A site that mixes exposed hydrophobic side chains with acidic and basic ones poses a chemical problem: a binder must cover the greasy surface without leaving the neighbouring charges short of partners. The target here, a hemerythrin-like domain-containing protein, presented such a site across its helices and adjoining loops. All structures and binding effects described here came from computational prediction, and none was measured.

Target sequence: MTANRSPQLERLYREHAHSLAFADRIEGLVADGSAESLAQGIQLVRDYYEQELEAHLQQEEQTLFGPLLQHDRENFALFAQLGKEHGFLRMVAANLRPETAERDLAAFADVLREHTRTEDERLLPLVEAHFTPEQLDAVMHFKPLPTAPIQRHS

Starting minibinder, 92 residues: NKEKIEYYAKKYKEFKEKRDPKERMLQIFLIFSDVFWEHFEEGIKIGKTLNKITDLIASLTEKELEERFDEINKKLDDLLDKIMKKYEEFNQ

Predicted structure:
């Protein structure tokens, strides 16, 4: 059975496909392990975080978790898991250093991949099954709130 | 930033009006993420407390949660107070 995809969620699906490919790329740089590859990985994660990941995380936090909790209180366990993973990804991206790059890039890629798979397999199907057109439109029209940071940590 | 201040004031008011620990924890998570994302070192200790309370709530049946309602809501009140104290310190 093929799940139908709402057009209002196209950006999230596209960004998830990108997240999986990005995790693979970072894993490849870690497997190479040279100082040059690790430095490239650091810069790639910083750019990815600033250009796409932070806005992606805000969209999920601000538009998906509340309505799913209102639908079924058991969704809180999924929110708790995903929210902790959001915090981990932010923390690693903000604190990348050459001295710990091999460990931290590997952890970032692992968490990003498993987090994205969980969202594709559990979160988005719940959204597709239960969101009203108005809730889907809110996802599609999400704009970063005034609290969205522009600053980059280096 | 006036828009950021107004956003947090609204979220704080919504938190004070809610009584459901799961909804209140969601609000606290959003406020914490917004306040500490560029101050994450200052937020590490508070973040550990946030995670412990989140895990506690997630581990309880609905009946257990209701039986511990006042205890858990006090933990949430205390957590938000710590977060808002740090927010004020960041904006002096």

Each variant was built on the best design so far, called the baseline, and compared with it.

The first variant was Phe29→His/Ala58→Gly. In the starting binder, Phe29 on helix 2 rested against target Gly83, and Ala58 on helix 3 against target Phe76. Engineered into the baseline, the pair loosened predicted binding and was dropped. His29 lay against target Lys84 instead, while Gly58 hardly reached Phe76. Lost hydrophobic contact, or glycine's tendency to weaken helices, could explain the decline.

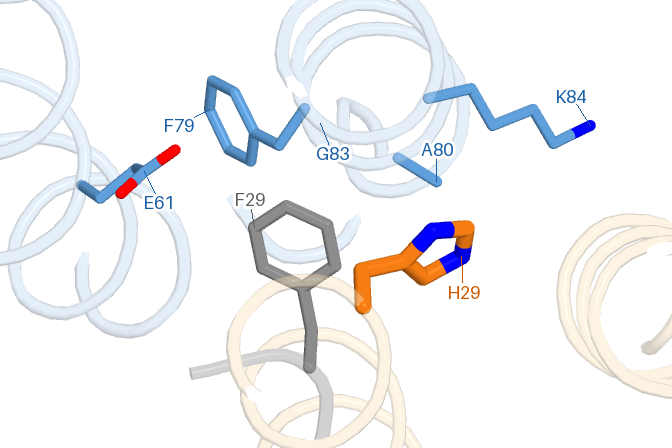
Phe29→His near target Gly83 and Lys84, with the old side chain gray, the new one orange and target residues blue. In every panel, a dashed line is a polar contact in that particular model; some don't hold up in repeat predictions, and the text doesn't count them.

Asp20→Pro/Ala58→Gln changed the same alanine along with a loop aspartate that formed a salt bridge to target Arg73. Introducing them was predicted to lower binding sharply, and neither was kept. No reliable bound arrangement emerged, so lost charge pairing and crowding near target Phe76 remained only possible causes.

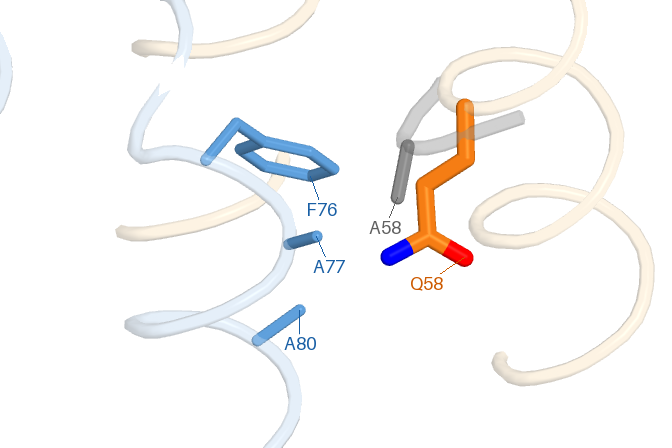
Ala58→Gln beside target Phe76, Ala77 and Ala80.

Asp34→Tyr replaced a helix 2 residue that had no consistent contact with the target. Predicted binding after this mutation was greatly improved, and the variant became the baseline. Tyr34 lay against target Glu54 and Arg90 and hydrogen-bonded to both, while binder Lys4 and Tyr8 gained contacts and some packing elsewhere was lost. Tyrosine probably suited this spot because its ring reaches farther than aspartate and its hydroxyl can both donate and accept hydrogen bonds.

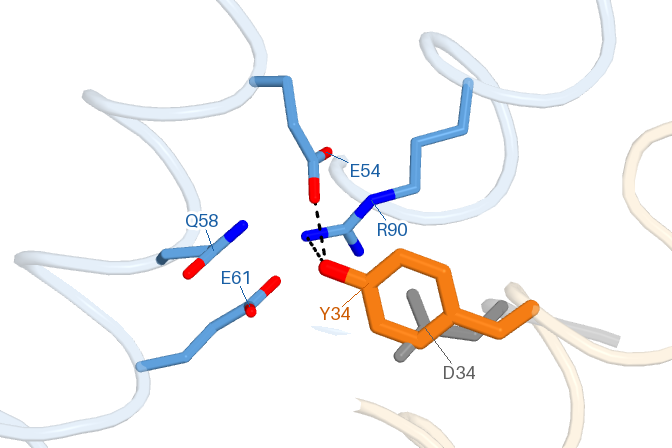
Asp34→Tyr near target Glu54 and Arg90, with the old binder laid onto the new pose.

In Pro21→Ala/Phe40→Pro, the original proline had no regular target partner, whereas Phe40 on helix 3 touched target Phe88 and Met91. With these mutations, the binder was predicted to grip better, and both were carried forward. Pro40 sat against target Met91 and Asn95, and Ala21 stayed out of the interface. A compact proline may have fitted well near the start of its helix, although an indirect benefit from Ala21 could not be excluded.

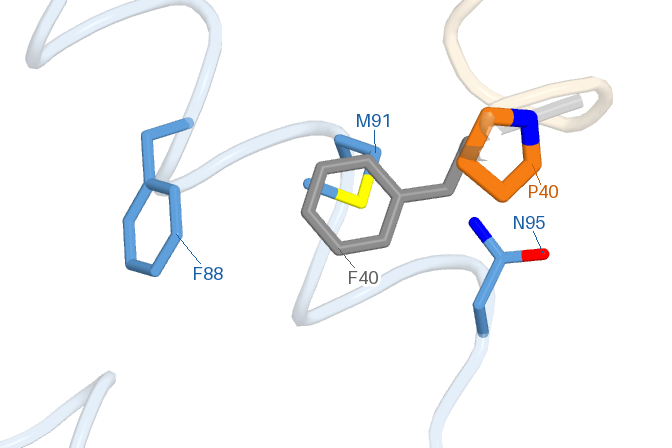
Phe40→Pro among target Phe88, Met91 and Asn95.

Next came Glu3→Lys/Lys22→Tyr. Glu3 on helix 1 only grazed target Leu145 and Pro146. Lys22 on helix 2 lay against target Leu69, Arg73 and Phe76 and, despite the like charge, hydrogen-bonded to the Arg73 backbone. This variant fell far short of the baseline in modelled binding and was discarded. Lys3 remained peripheral, while Tyr22 kept the packing but lost the backbone bond, a plausible source of the penalty.

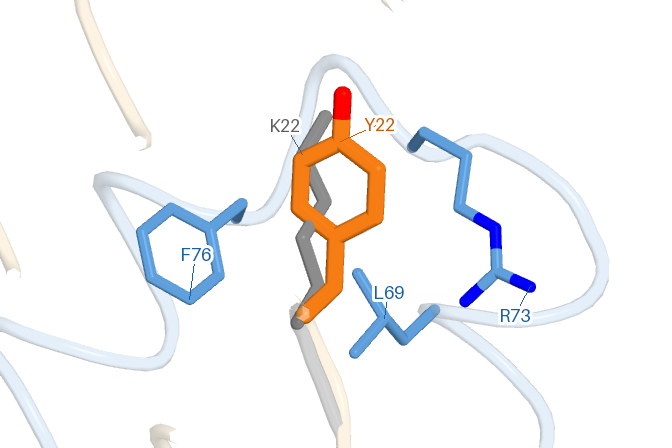
Lys22→Tyr beside target Leu69, Arg73 and Phe76.

Lys22→Arg/Glu62→Thr altered that lysine together with Glu62 on helix 4, which leaned on target Arg73 and formed a salt bridge with it. Built into the baseline, the mutations weakened computed binding and were left behind. Arg22 kept a positive charge near Arg73 without the backbone bond, and Thr62 scarcely met Arg73. Either change may have upset the polar network around this target arginine.

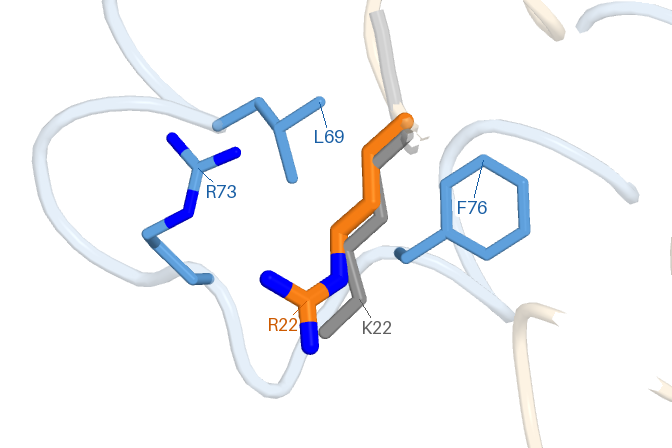
Lys22→Arg with target Leu69, Arg73 and Phe76.

Glu3→Val/Glu62→Asp replaced the glutamate skimming target Leu145 and shortened the one paired with target Arg73. Introducing both left predicted binding essentially intact, so the baseline stood. Val3 packed against Leu145, and Asp62 still touched Arg73 but without the salt bridge. A nearby acid may have been enough, or the valine may have offset a loss.

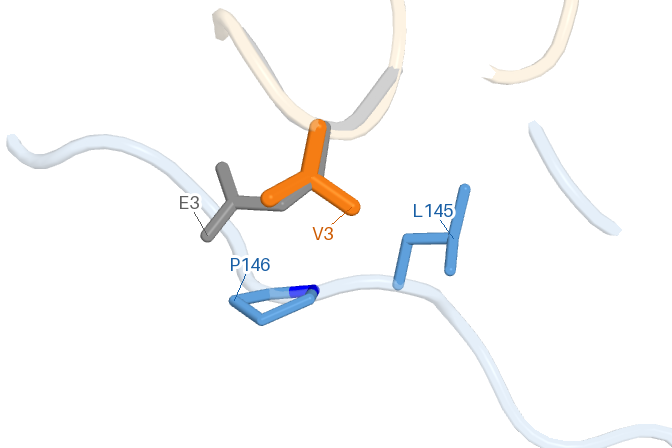
Glu3→Val next to target Leu145 and Pro146.

Lys22→Leu changed only the lysine that contacted target Leu69, Arg73 and Phe76. Binding afterwards was computed to be greatly reduced, and lysine stayed. Leucine touched the same residues and removed the charge repulsion, but its side chain could not hydrogen-bond to the Arg73 backbone. This single mutation suggested that the lysine's amino group was worth more than the repulsion cost.

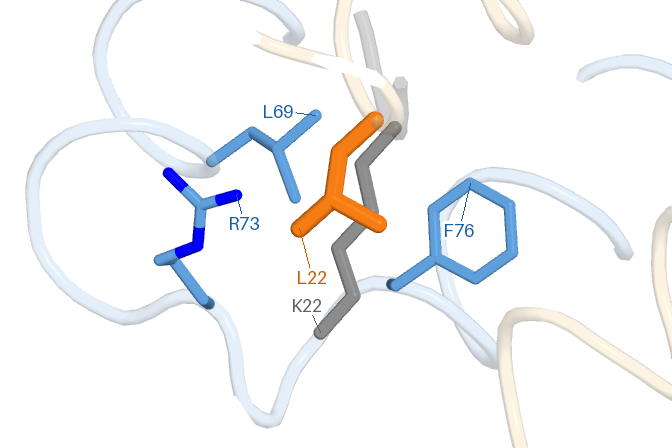
Lys22→Leu amid target Leu69, Arg73 and Phe76.

Tyr8→Arg/Tyr34→Asp exchanged two hydrogen-bonding tyrosines: Tyr8 on helix 1 engaged target Glu61 and Gln62, and Tyr34 engaged target Glu54 and Arg90. With this pair, the binder was expected to grip about as well as before, and the baseline was retained. Asp34 made almost no contact, but Arg8 formed a salt bridge to target Glu61, and binder Lys4 formed one to target Glu54. Since tyrosine at position 34 had earlier helped so much, these charge pairs probably compensated for its removal.

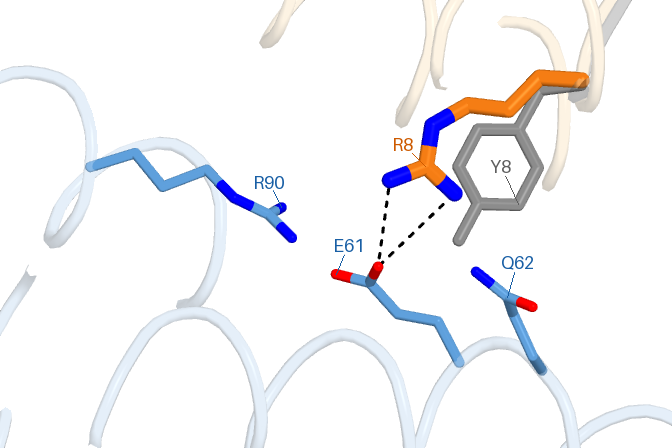
Tyr8→Arg near target Glu61, Gln62 and Arg90.

Pro40→Lys/Glu62→Tyr replaced the proline against target Met91 and Asn95 and the glutamate bridging to target Arg73. The resulting binder badly underperformed the baseline in predicted binding and was set aside. Lys40 kept only Met91, Tyr62 barely reached Arg73, and binder Lys22 no longer packed against that arginine. Disruption around Arg73 was a likely contributor, though position 40 may have shared the blame.

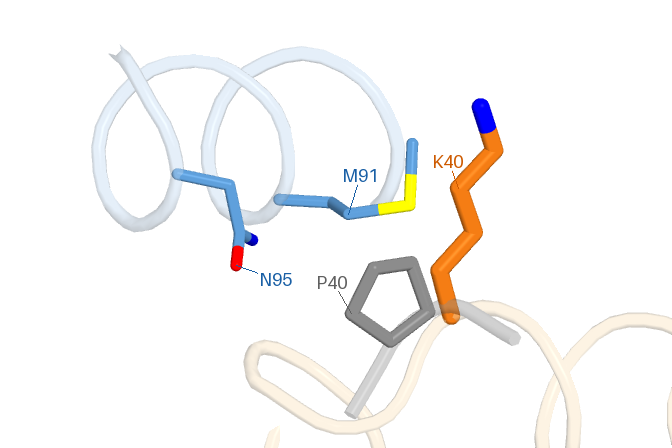
Pro40→Lys beside target Met91 and Asn95.

Glu38→Ala trimmed a binder loop residue that merely brushed target Ala94, Asn95 and Gln151. Placed in the baseline, it loosened modelled binding and was not adopted. Ala38 still brushed Asn95, while packing was lost between binder Trp37 and target Tyr49, and between binder Tyr7 and target Leu145. The glutamate's own faint contacts did not explain the result, so the effect may have been indirect.

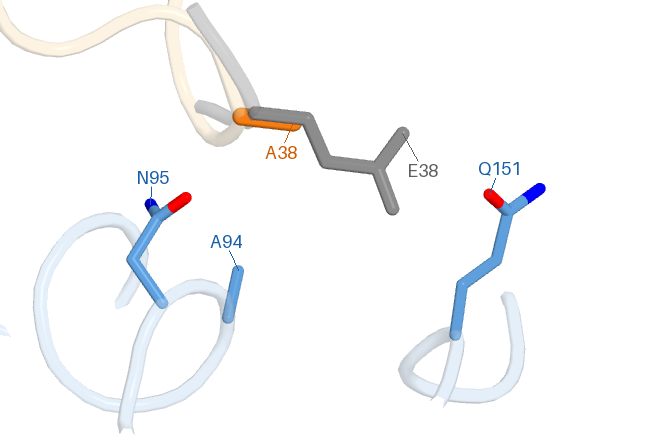
Glu38→Ala near target Ala94, Asn95 and Gln151.

Met25→Glu/Glu62→Arg changed a helix 2 methionine resting on target Phe76 and the acidic partner of target Arg73. Introducing the pair lowered predicted binding steeply, and it was rejected. The binder could not be placed on the target with confidence. On chemical grounds, a carboxylate against a phenyl ring and an arginine facing another arginine could both have been costly.

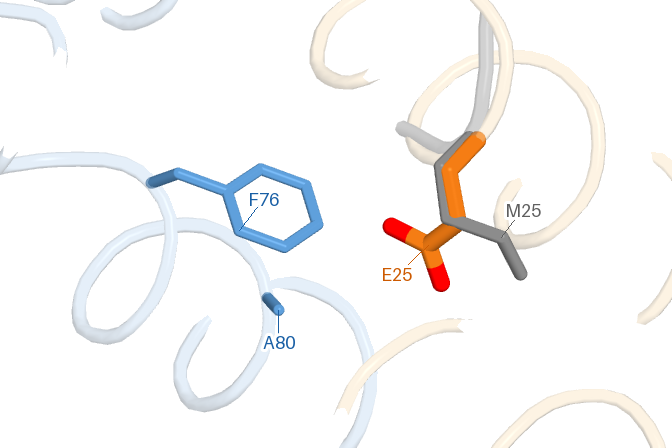
Met25→Glu near target Phe76 and Ala80, with the variant laid onto the earlier design's pose.

In Asn1→Val/Phe29→Gln, the terminal asparagine lightly touched target Ala148, and Phe29 by now lay on target Ala80 and Lys84. Predicted binding after these mutations was about unchanged, and neither was kept. Val1 stayed marginal, while Gln29 packed against Ala80 and hydrogen-bonded to its backbone, perhaps making up for the lost ring.

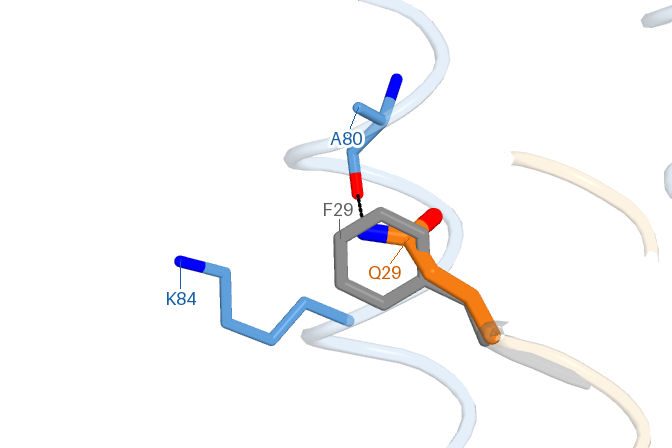
Phe29→Gln beside target Ala80 and Lys84.

Glu23→Tyr altered a helix 2 residue that touched target Leu69 and hydrogen-bonded to target Gln70. With tyrosine, the binder's computed grip was about the same, leaving the baseline in place. Tyr23 covered target Gly66 and Leu69 but gave up the hydrogen bond, apparently an even trade.

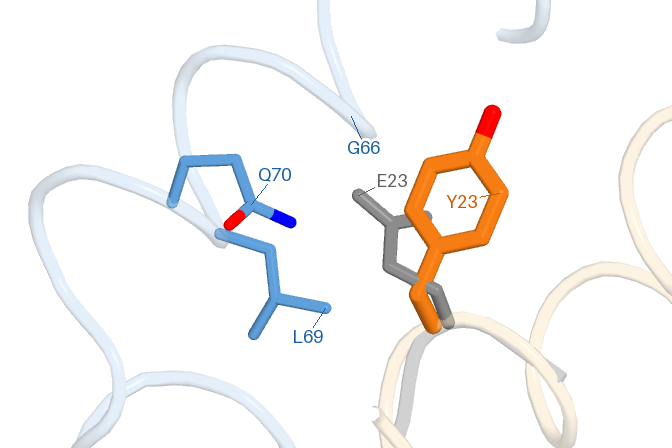
Glu23→Tyr with target Gly66, Leu69 and Gln70.

Lys22→Gly removed the side chain that lay across target Leu69 and Phe76 and bonded to the backbone of target Arg73. This binder trailed the baseline by a wide margin in predicted binding and went no further. Gly22 made only faint contact, and binder Asp20 lost its salt bridge to Arg73. New hydrogen bonds from the backbones of binder Ile57 and Leu60 to that arginine seemingly could not replace the lysine's interactions.

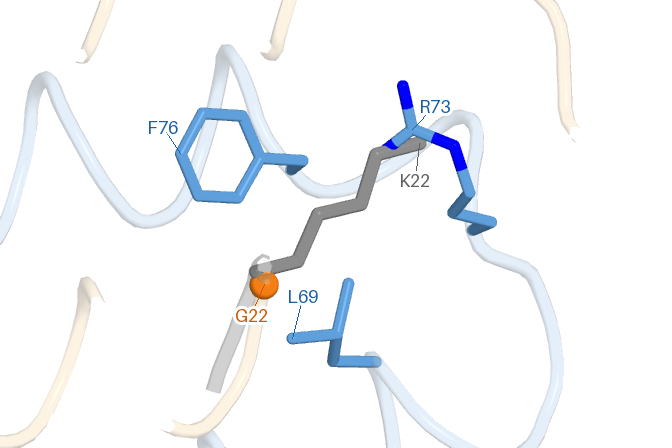
Lys22→Gly near target Leu69, Arg73 and Phe76.

Phe29→Ile/Leu30→Tyr changed neighbours on helix 2, the first touching target Ala80 and Lys84 and the second target Glu61. Engineered into the baseline, they tightened predicted binding, and both were carried forward. Ile29 added contact with target Gly83, and Tyr30 with target Phe65, while binder Leu50 and Thr54 gained contacts with Lys84. A smaller side chain beside a larger one may have matched the surface more closely, but neither mutation was tested alone.

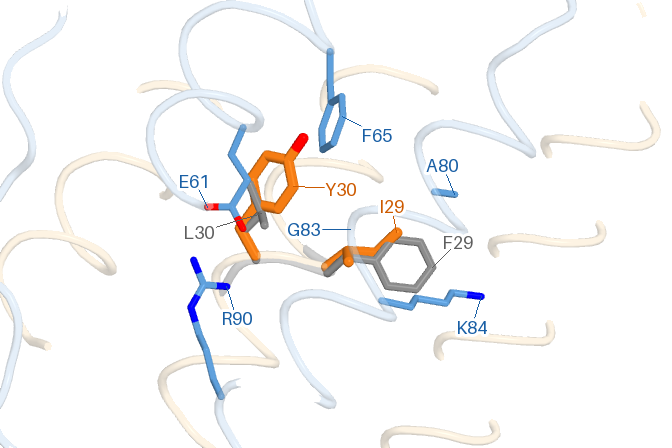
Phe29→Ile/Leu30→Tyr among target Glu61, Phe65, Ala80, Gly83 and Lys84.

Tyr7→Ile/Tyr30→Phe replaced a helix 1 tyrosine lying against target Gln62 and Leu145, along with the tyrosine against target Glu61 and Phe65. Introducing them left expected binding much as it was, so the baseline held. Both new residues kept the same partners, suggesting that these positions relied on packing more than on hydroxyl groups.

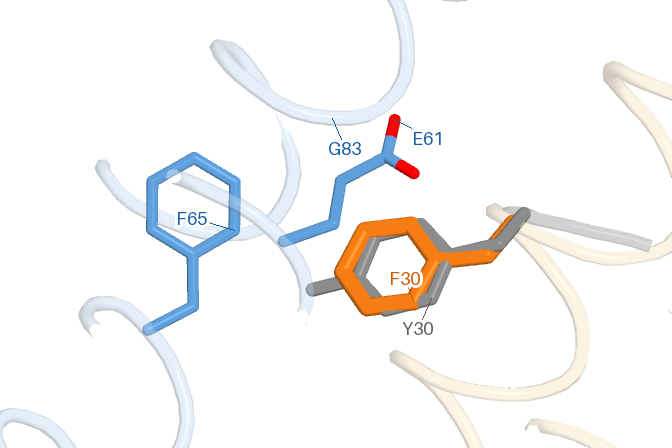
Tyr30→Phe near target Glu61, Phe65 and Gly83.

In Trp37→Glu/Ile44→Pro, the helix 2 tryptophan spread across target Tyr49, Arg90, Ala94, Ala148 and Ile150, whereas Ile44 on helix 3 had no lasting target contact. Modelled binding afterwards was roughly unchanged, and the pair was not retained. Glu37 lost Ala148 and Ile150 but hydrogen-bonded to Tyr49, still touched Arg90 and Ala94, and kept the bond from its own backbone to target Asn95. Polar contact may have substituted for aromatic bulk.

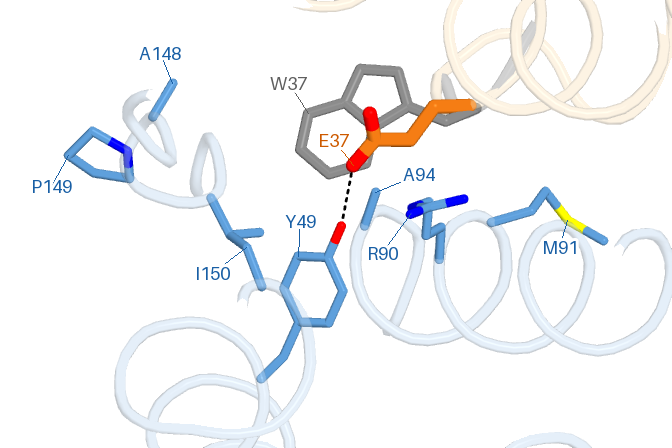
Trp37→Glu among target Tyr49, Arg90, Ala94, Ala148 and Ile150.

The best design overall carried Pro21→Ala/Phe29→Ile/Leu30→Tyr/Asp34→Tyr/Phe40→Pro and was predicted, with a confidently modelled interface, to bind far better than the start.

Final sequence: NKEKIEYYAKKYKEFKEKRDAKERMLQIIYIFSYVFWEHPEEGIKIGKTLNKITDLIASLTEKELEERFDEINKKLDDLLDKIMKKYEEFNQ

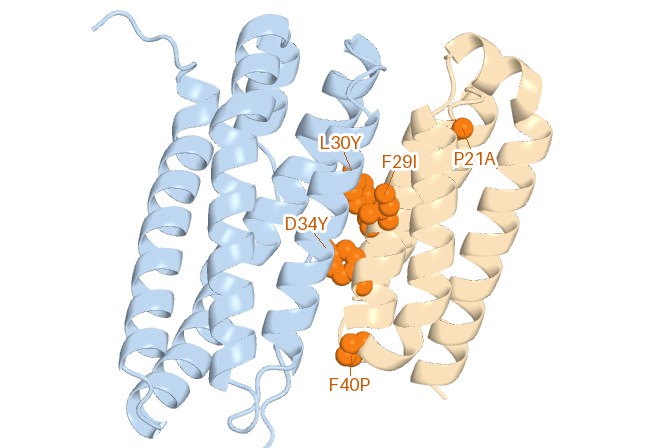
The whole final complex, with the target pale blue, the binder pale orange and side chains that differ from the start as orange spheres.

Taken together, the predictions favored a binder whose helix 2 combined packing with well-placed hydrogen bonds. Position 22 called for lysine, the only residue tried there that bonded to the backbone of target Arg73, with acids nearby at binder positions 20 and 62. Tyrosine was preferred at 34, against target Glu54 and Arg90, although aspartate was tolerated alongside binder Arg8. Isoleucine at 29 with an aromatic ring at 30 was favored as a pair, as was proline at 40 with alanine at 21. Nonpolar Met25 and Ala58 on the binder covered target Phe76, while binder positions 7, 23 and 37 accepted quite different side chains.

The predictions argued against replacing binder Lys22 or trimming Glu38 to alanine. On the less direct evidence of paired mutations, they also disfavored removing the acids around target Arg73 and placing polar side chains or glycine against target Phe76.